Fitting a nanobody to a YcfA family protein

The target, a bacterial YcfA family protein, posed a familiar chemical problem: a site of helix, strand and loop in which hydrophobic side chains lay among charged ones. Covering hydrophobic surface is generally favorable, but burying a charge is costly unless a polar partner replaces the water it loses.

The target sequence was: MQRDKSKVEKGLLTKGFRVNENDHHYFIYYTQECKKTTVKTKTSHTKKMKTISDHLLSQMAKQCRLTKSDFLDLIDCPLTQDKYEQILKDRDILK

The binder began as this nanobody: QVQLVESGGGLVQAGASLRLSCAASGSSAVNNVMQMGWYRQAPGKQRELVAAILVANGNANYADSVKGRFTISRDRAKNMVYLQMNSLKPEDTAVYYCNFYYYDDGDLEKSWGQGTQVTVSS

Predicted structure:
């Protein structure tokens, strides 16, 4: 199932991801203590592409260290930043 | 496209404070700004992130070199971003640029200001 690119990007920004010019087109996760992490994903900046395919959503989920189902919950709101950060800590991706 | 104008730069002594401001205009896309930030570039160096703030919740992040001394803030109603710079050091000498990320016609776009010079003398 595909998603609107802008809705996915806004979801990432709402859940602690930031865009940084020096990291060229990446959304990078910053912790609730505002610490930059190595967790990052990106979207296409091709002007005509307005959706993200199911395959690309699966790739983004892996980059965010989530199952596809959890990634969609992160974007669509039910998975909060607090819970996401705890998942990352439980998997030893964050300390 | 959103146009950005910085102000507040100048020449100051070490230990002084400055406050930079950046105002957005020139497009209805100013209502769709998601992230605001400040970068700086010293002579002979690459442009580096100083601070960024998410518009929706006000959460900010800072470069380690300025943490505790600089504060980024925003005014959502006026589409402005500020950088309060305290305890300035000669190492803070640079051109400071503001930067906005915003949606325009469903695409995430960015704009840069022209830059404002900050010079800190010992």
């Amino acid at each position: 199932m595909q998603r609107d690119k802008s809705k996915v990007e806004k979801g990432l920004l709402t859940k602690g991801f930031r865009v940084n010019e020096n990291d060229h087109h990446y959304f990078i996760y910053y912790t609730q203590e505002c610490k930059k992490t190595t967790v990052k994903t990106k979207t296409s900046h091709t002007k005509k592409m307005k959706t993200i395919s199911d395959h690309l959503l699966s790739q983004m989920a892996k980059q965010c260290r989530l199952t596809k189902s959890d990634f969609l919950d992160l974007i669509d709101c039910p998975l909060t930043q607090d819970k996401y950060e705890q998942i990352l800590k439980d998997r030893d991706i964050l300390k | 496209q959103v146009q950005l104008v910085e102000s507040g730069g100048g020449l100051v002594q070490a230990g002084a404070s400055l406050r930079l401001s950046c105002a957005a205009s020139g497009s209805s896309a100013v209502n769709n700004v998601m992230q605001m930030g400040w970068y700086r570039q010293a002579p002979g160096k690459q442009r580096e992130l100083v601070a960024a703030i998410l518009v929706a919740n006000g959460n900010a992040n800072y470069a380690d070199s300025v943490k505790g001394r600089f504060t980024i803030s925003r005014d959502r109603a006026k589409n402005m971003v500020y950088l309060q710079m305290n305890s300035l050091k000669p190492e803070d000498t640079a051109v400071y640029y503001c930067n906005f990320y915003y949606y325009d016609d469903g695409d995430l776009e960015k704009s840069w200001g022209q830059g404002t010079q900050v010079t800190v003398s010992s």

All structures and outcomes described here were computed, and none was measured at the bench. Residues were numbered sequentially along each chain, not by an antibody scheme. In each round a script mutated the working design, meaning the best so far, and the variant was compared with it.

Round 1 put phenylalanine in place of Tyr103 and lysine in place of Gly106, both in the binder's CDR3 loop. Neither old residue had assignable contacts, since the starting design could not be placed reliably on the target. The variant was predicted to bind better and became the working design. Phe103 lay against target Ser6, Glu9 and Lys10, while Lys106 touched Ser6 and formed a salt bridge with target Asp4. A ring that was easier to bury, the new charge pair, or both may have helped.

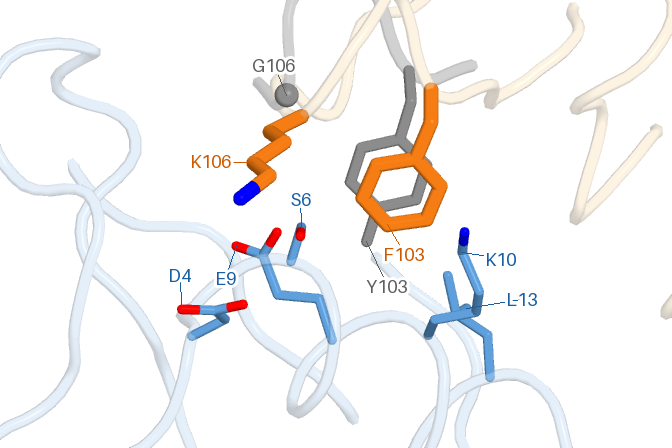
Phenylalanine in place of Tyr103 and lysine in place of Gly106, with old side chains gray, new ones orange, and target Asp4, Ser6, Glu9, Lys10 and Leu13 blue. Here and below, any dashes link polar atoms that lie close in one sampled model; a bond that most other predictions lack is treated as absent in the text.

Round 2 tried isoleucine in place of Gln35 in CDR1, with methionine in place of Ala52 and leucine in place of Asn57 in CDR2. Gln35 had touched target Arg18 and Val19, hydrogen-bonding to the latter's backbone; Ala52 had grazed Arg18, and Asn57 target Thr14 and Gln81. Predicted binding was about the same, and nothing was kept. Ile35 met target Leu13, Met52 met Arg18 and Leu57 found no lasting partner. The new packing may have offset lost contacts, including those of binder Leu54 and Asn59 with Arg18.

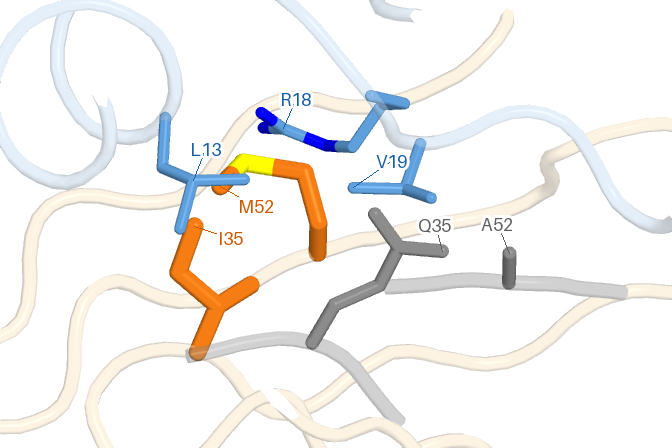
Isoleucine in place of Gln35 and methionine in place of Ala52, with target Leu13, Arg18 and Val19.

Round 3 put serine in place of Ala52, which had grazed target Arg18, and glutamate in place of Leu108, a CDR3 residue resting on target Glu9 and Phe27. The pair was predicted to bind far worse and was dropped. No reliable pose remained, plausibly because a carboxylate was ill suited to lie between an acid and an aromatic ring.

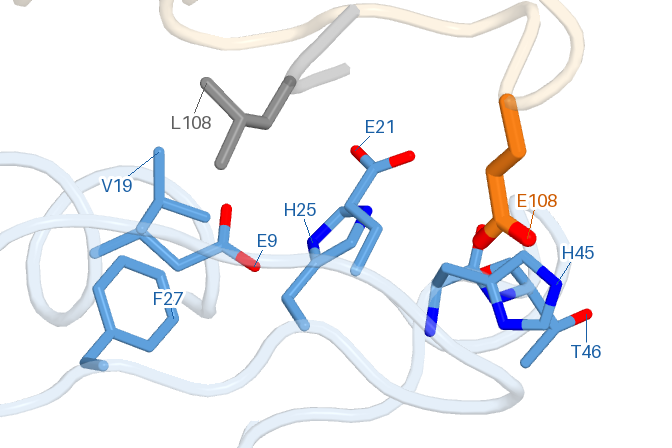
Glutamate in place of Leu108, overlaid on the earlier pose, with target Glu9, Val19, His25 and Phe27.

Round 4 brought threonine in place of Ala60 in CDR2 and aspartate in place of Lys106. Ala60 had brushed target Arg18 and Cys34, and Lys106 had paired with target Asp4. Predicted to bind worse, the variant was set aside. Thr60 touched as lightly as alanine, while Asp106 still met target Ser6 but had no salt bridge. Charge reversal was a likely cause, although contacts with target Arg18 and Tyr30 were also lost elsewhere.

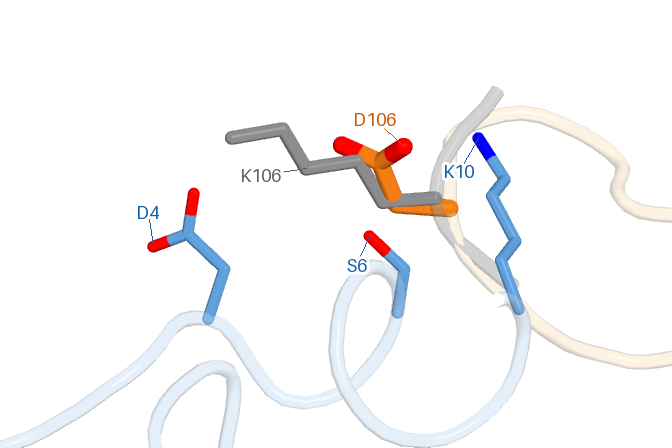
Aspartate in place of Lys106, with target Asp4, Ser6 and Lys10.

Round 5 again used threonine in place of Ala60, now with tyrosine in place of Met34, which had reached from CDR1 to target Lys10 and Leu13. This design was predicted to bind far worse and was discarded. It could not be placed with confidence. Since a pose had survived Thr60 before, suspicion fell on the rigid ring replacing a flexible methionine.

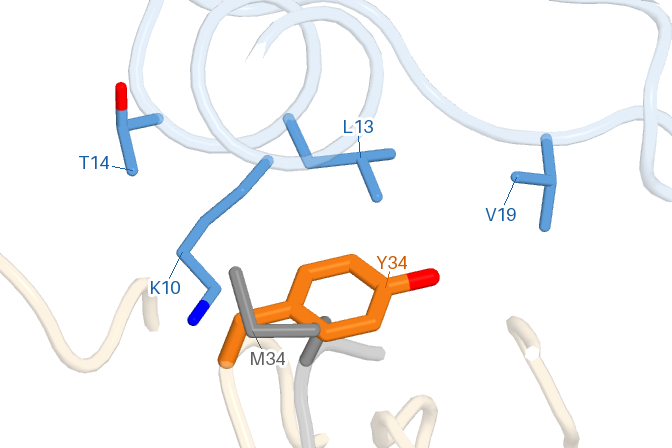
Tyrosine in place of Met34, with target Lys10, Leu13, Thr14 and Val19.

Round 6 combined proline in place of Asn61 in CDR2, tyrosine in place of Phe103 and phenylalanine in place of Leu108. Asn61 had hydrogen-bonded to target Arg18 and touched Tyr30, and the other two had both lain against target Glu9. Predicted binding was far worse, so the working design stood. The pose became uncertain; a constrained backbone, the restored hydroxyl or the bulkier ring could each have contributed.

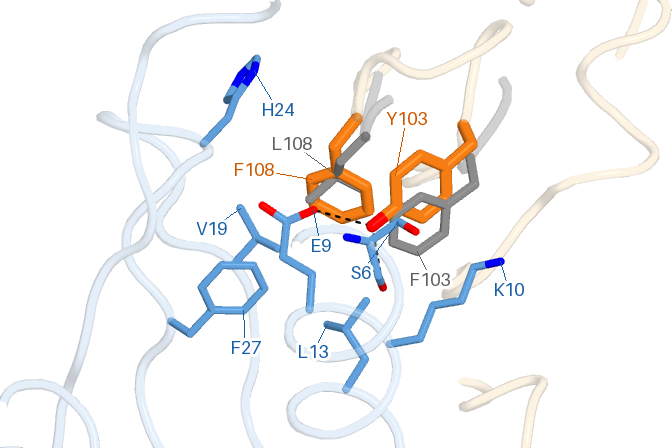
Phenylalanine in place of Leu108 and tyrosine in place of Phe103, with target Glu9, Lys10, Leu13 and Phe27.

Round 7 put asparagine in place of Ala56, a CDR2 contact with target Thr14, and tyrosine in place of Lys106, the partner of target Asp4. The variant was predicted to bind worse and was not kept. It gave no dependable contacts, so the loss of the salt bridge was only a possible explanation.

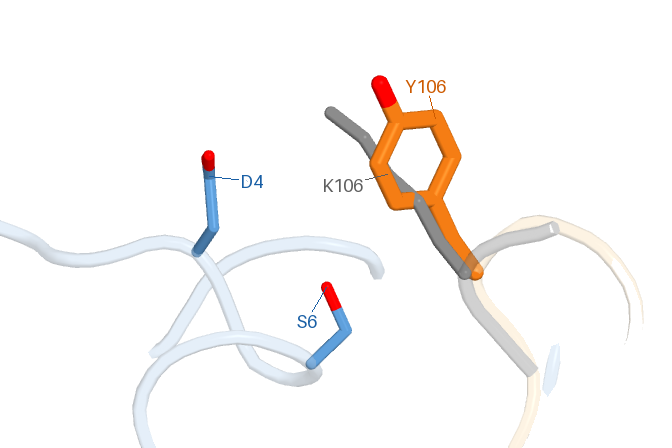
Tyrosine in place of Lys106, with target Asp4 and Ser6.

Round 8 made a single CDR3 mutation, glutamine in place of Lys110, which had only skimmed target Glu21. It was predicted to bind better and was carried forward. Gln110 lay against Glu21 and hydrogen-bonded to it, and binder Tyr101 gained a bond to that residue's backbone. A well-placed neutral amide apparently offered more than an opposite charge that hardly made contact.

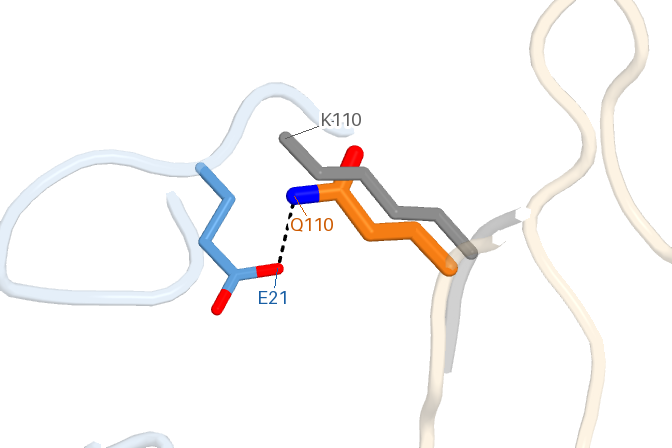
Glutamine in place of Lys110, with target Glu21.

Round 9 put leucine in place of Tyr101, glutamate in place of Asp107 and isoleucine in place of Leu108, all in CDR3. On the target, Tyr101 had covered Val19, Asn20 and Glu21; Asp107 had touched Lys47 and paired with Lys50; and Leu108 had met Glu9, Leu13, His25 and Phe27. The trio was predicted to bind better and entered the working design.

The pose shifted. Leu101 now met target Leu13 and Arg18, and Ile108 sat against target Glu9, Val19, His24 and Phe27, its backbone bonded to His24. Glu107 made only glancing contacts. Binder Gln35 traded its bond to target Val19 for bonds to Arg18 and the backbone of Leu13 and Phe17. The aliphatic residues may have allowed a better seating, but no one mutation could be credited.

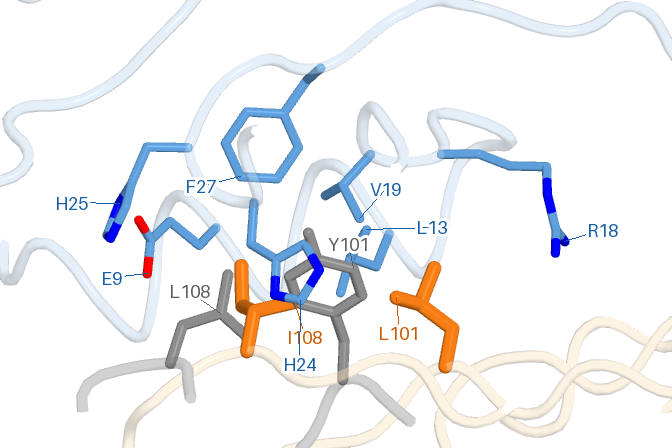
Isoleucine in place of Leu108 and leucine in place of Tyr101, with target Glu9, Leu13, Arg18, Val19, His24 and Phe27.

Round 10 tried histidine in place of Lys106, by now only brushing target Ser6, and lysine in place of Ile108, with the contacts just described. Both were dropped when the variant was predicted to bind far worse. His106 stayed marginal, and Lys108 kept target Glu9 and Phe27 but lost Val19 and His24. The pose moved again, undoing the new bonds of binder Gln35. A positive charge seemed to suit this partly hydrophobic patch poorly, even beside Glu9.

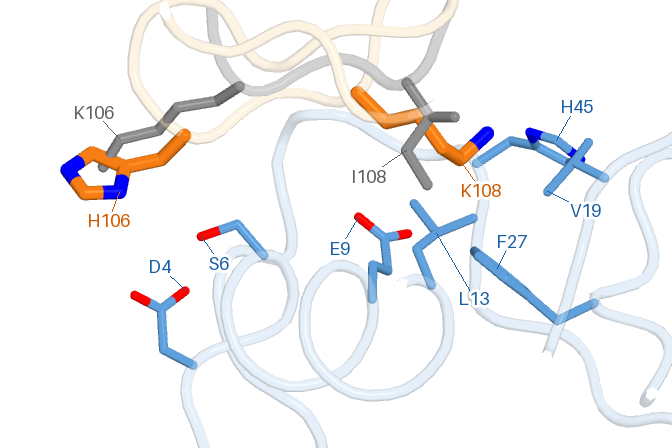
Lysine in place of Ile108 and histidine in place of Lys106, with target Asp4, Ser6, Glu9, Val19 and Phe27.

Round 11 put proline in place of Gln35, which had bonded to target Leu13, Phe17 and Arg18, and isoleucine in place of Glu109, a CDR3 residue grazing target His24. The result was predicted to bind worse and was left behind. Neither new residue held a contact. Binder Met36 gained contacts with Leu13 and Arg18, but these probably could not replace the glutamine's hydrogen bonds.

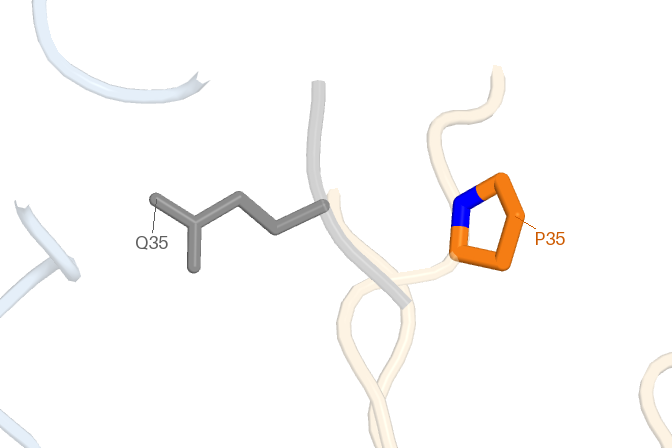
Proline in place of Gln35, with the old binder overlaid on the new pose and no target residue near enough to draw.

Round 12 brought aspartate in place of Asn61, glycine in place of Asn99 and proline in place of Lys106. These had respectively touched target Gln32, bonded to Arg18 and brushed Ser6. The variant, predicted to bind far worse, was rejected. No trustworthy pose emerged, perhaps because glycine and proline together altered the shape of CDR3, or because Asp61 brought a like charge near target Glu33.

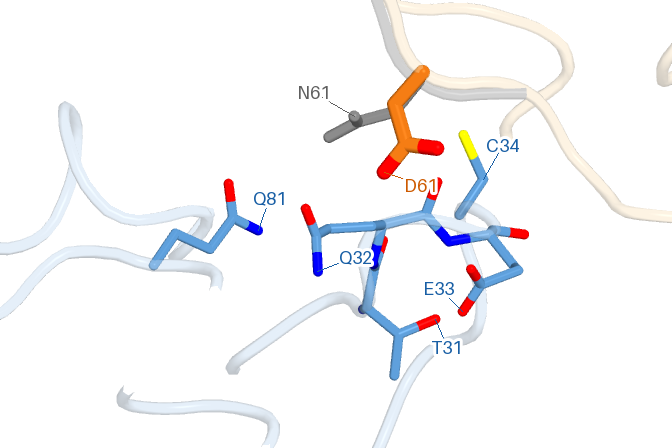
Aspartate in place of Asn61, overlaid on the earlier pose, with target Thr31, Gln32, Glu33 and Cys34.

Round 13 tested lysine in place of Asn99, the hydrogen-bond partner of target Arg18. Predicted binding hardly changed, and the asparagine stayed. Lys99 had no persistent contact, which suggested that this particular bond was dispensable.

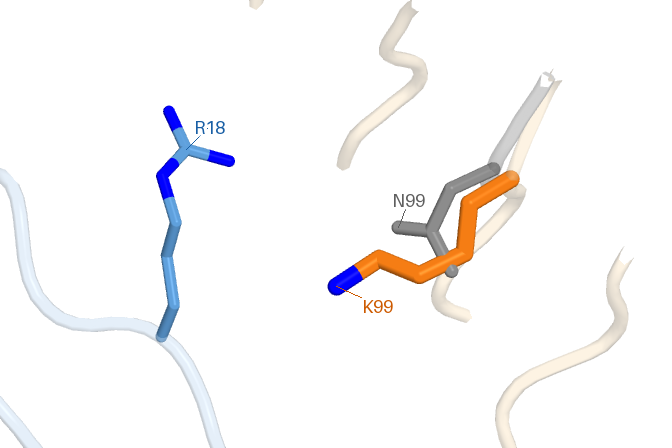
Lysine in place of Asn99, with target Arg18.

Round 14 put isoleucine in place of Leu54 in CDR2 and aspartate in place of Glu109. Leu54 had skimmed target Leu13, Thr14, Gly16 and Gln81, and Glu109 target His24. The pair was predicted to bind better, and both were kept. Ile54 settled against Thr14, while Asp109 still only skimmed His24. Closer packing by the beta-branched side chain was a plausible reason, though the mutations were not tested apart.

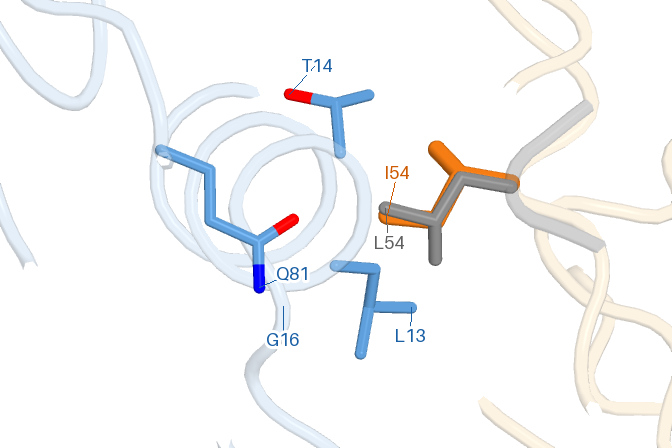
Isoleucine in place of Leu54, with target Leu13, Thr14, Gly16 and Gln81.

Round 15 tried serine in place of Met34, which had lain on target Lys10 and Leu13, and tyrosine in place of Asp109, at the edge of target His24. The variant was predicted to bind about as well and was not adopted. Ser34 kept Leu13, Tyr109 remained peripheral, and binder Lys106 regained its packing against target Ser6. The full length of methionine was apparently unnecessary.

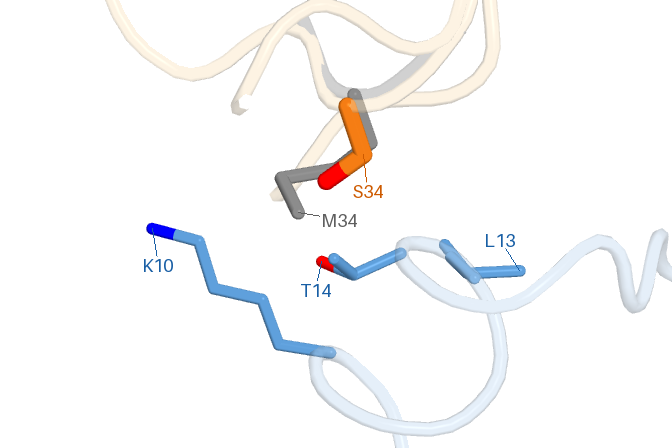
Serine in place of Met34, with target Lys10, Leu13 and Thr14.

Round 16 put lysine in place of Ile54, the contact with target Thr14, and alanine in place of Ile108, which had spanned target Glu9, Val19, His24 and Phe27. Predicted binding was worse, so both isoleucines remained. Lys54 bonded to target Gln81, and Ala108 bonded through its backbone to Glu9 but no longer reached Val19 or His24. New polar contacts, including a salt bridge from binder Glu107 to target Lys5, seemingly did not repay the lost packing.

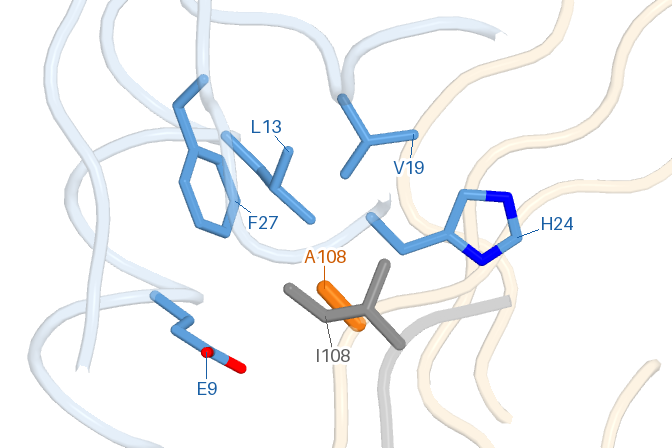
Alanine in place of Ile108, with target Glu9, Leu13, Val19, His24 and Phe27.

Round 17 brought asparagine in place of Ala52, lightly touching target Arg18 and Cys34, and threonine in place of Asn57, which had no regular partner. This pair was predicted to bind far worse and was discarded. Thr57 stayed unengaged. Asn52 bonded to Arg18, but the binder's framework Tyr39 lost its hold on that arginine, and binder Gln35 lost its bond to target Phe17. The new hydrogen bond may have displaced more valuable interactions.

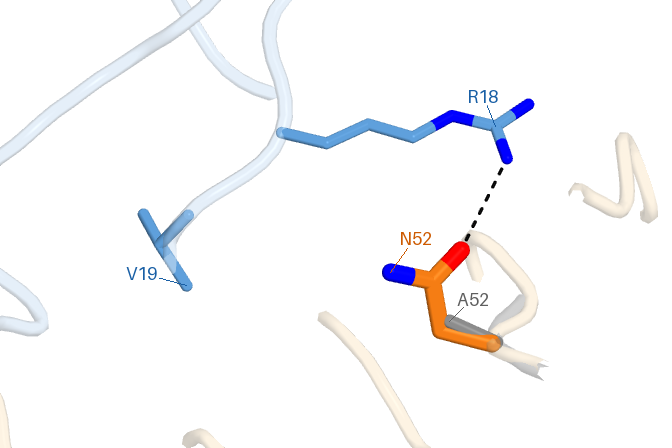
Asparagine in place of Ala52, with the old binder overlaid on the new pose, beside target Arg18 and Val19.

Round 18 tested tyrosine in place of Ile108, whose neighbors had been target Glu9, Val19, His24 and Phe27. The mutant was predicted to bind worse and was not retained. Tyr108 touched the same residues and bonded to the backbone of target His24 and His25, but binder Gln110 lost its contacts with target Asn20 and His24. The larger ring probably fitted at the expense of the surrounding loop.

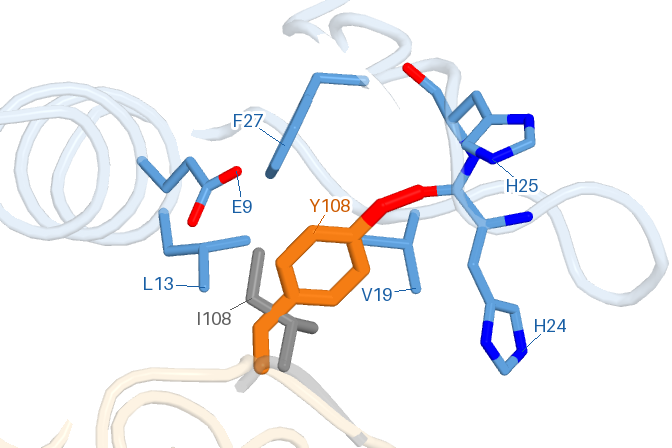
Tyrosine in place of Ile108, with target Glu9, Val19, His24, His25 and Phe27.

Round 19 put lysine in place of Met34, beside target Lys10 and Leu13, and glutamate in place of Ile108, on the patch around target Glu9. The variant was predicted to bind far worse and was dropped. It had no reliable pose. Each mutation would have set like charges together next to hydrophobic surface, so either could have been responsible.

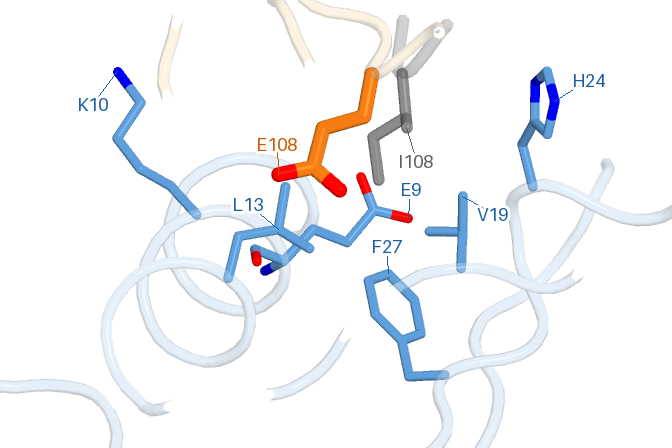
Glutamate in place of Ile108, overlaid on the earlier pose, with target Glu9, Val19, His24 and Phe27.

The best design overall was the working design from round 14, predicted to bind far better than the start, with a confidently modelled interface. Its new residues were Ile54, Leu101, Phe103, Lys106, Glu107, Ile108, Asp109 and Gln110.

Its sequence was: QVQLVESGGGLVQAGASLRLSCAASGSSAVNNVMQMGWYRQAPGKQRELVAAIIVANGNANYADSVKGRFTISRDRAKNMVYLQMNSLKPEDTAVYYCNFLYFDDKEIDQSWGQGTQVTVSS

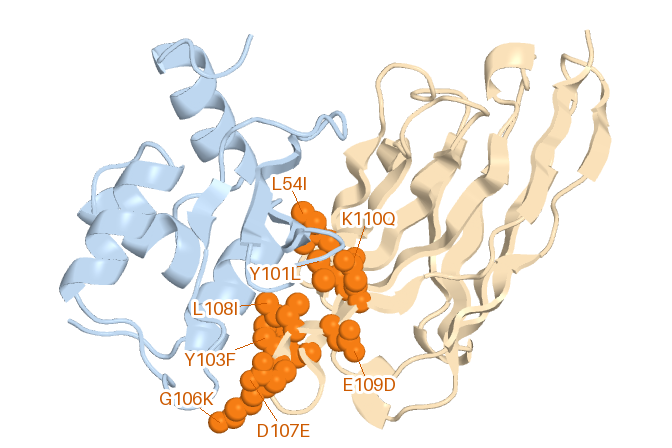
The whole final complex, with the target pale blue, the binder pale orange, and side chains that differ from the start as orange spheres.

Taken together, the predictions favored hydrophobic side chains over the target's helix and adjoining strands. The binder's Phe103 covered target Glu9, Lys10 and Leu13; its Leu101 covered target Leu13, Arg18 and Val19; and its Ile54 and Ala56 met target Thr14. Binder position 108 fared best with a medium aliphatic residue. Variants with a charged, aromatic or very small residue there were all predicted to bind worse, although only tyrosine was tested alone.

Around that packing, the predictions favored neutral hydrogen-bonding groups: glutamine at binder positions 35 and 110, reaching the target's backbone, and Tyr39 against target Arg18. The binder's framework also supplied Leu49 against target Arg18, Tyr30 and Cys34, and Arg47 and Trp112 against target Glu21. Binder positions 99 and 109 appeared more tolerant. With the caution that these mutations came in combinations, the predictions argued against tyrosine or lysine at binder position 34, asparagine at 52, proline in the contacting loops, and any charge set against a like charge on the target.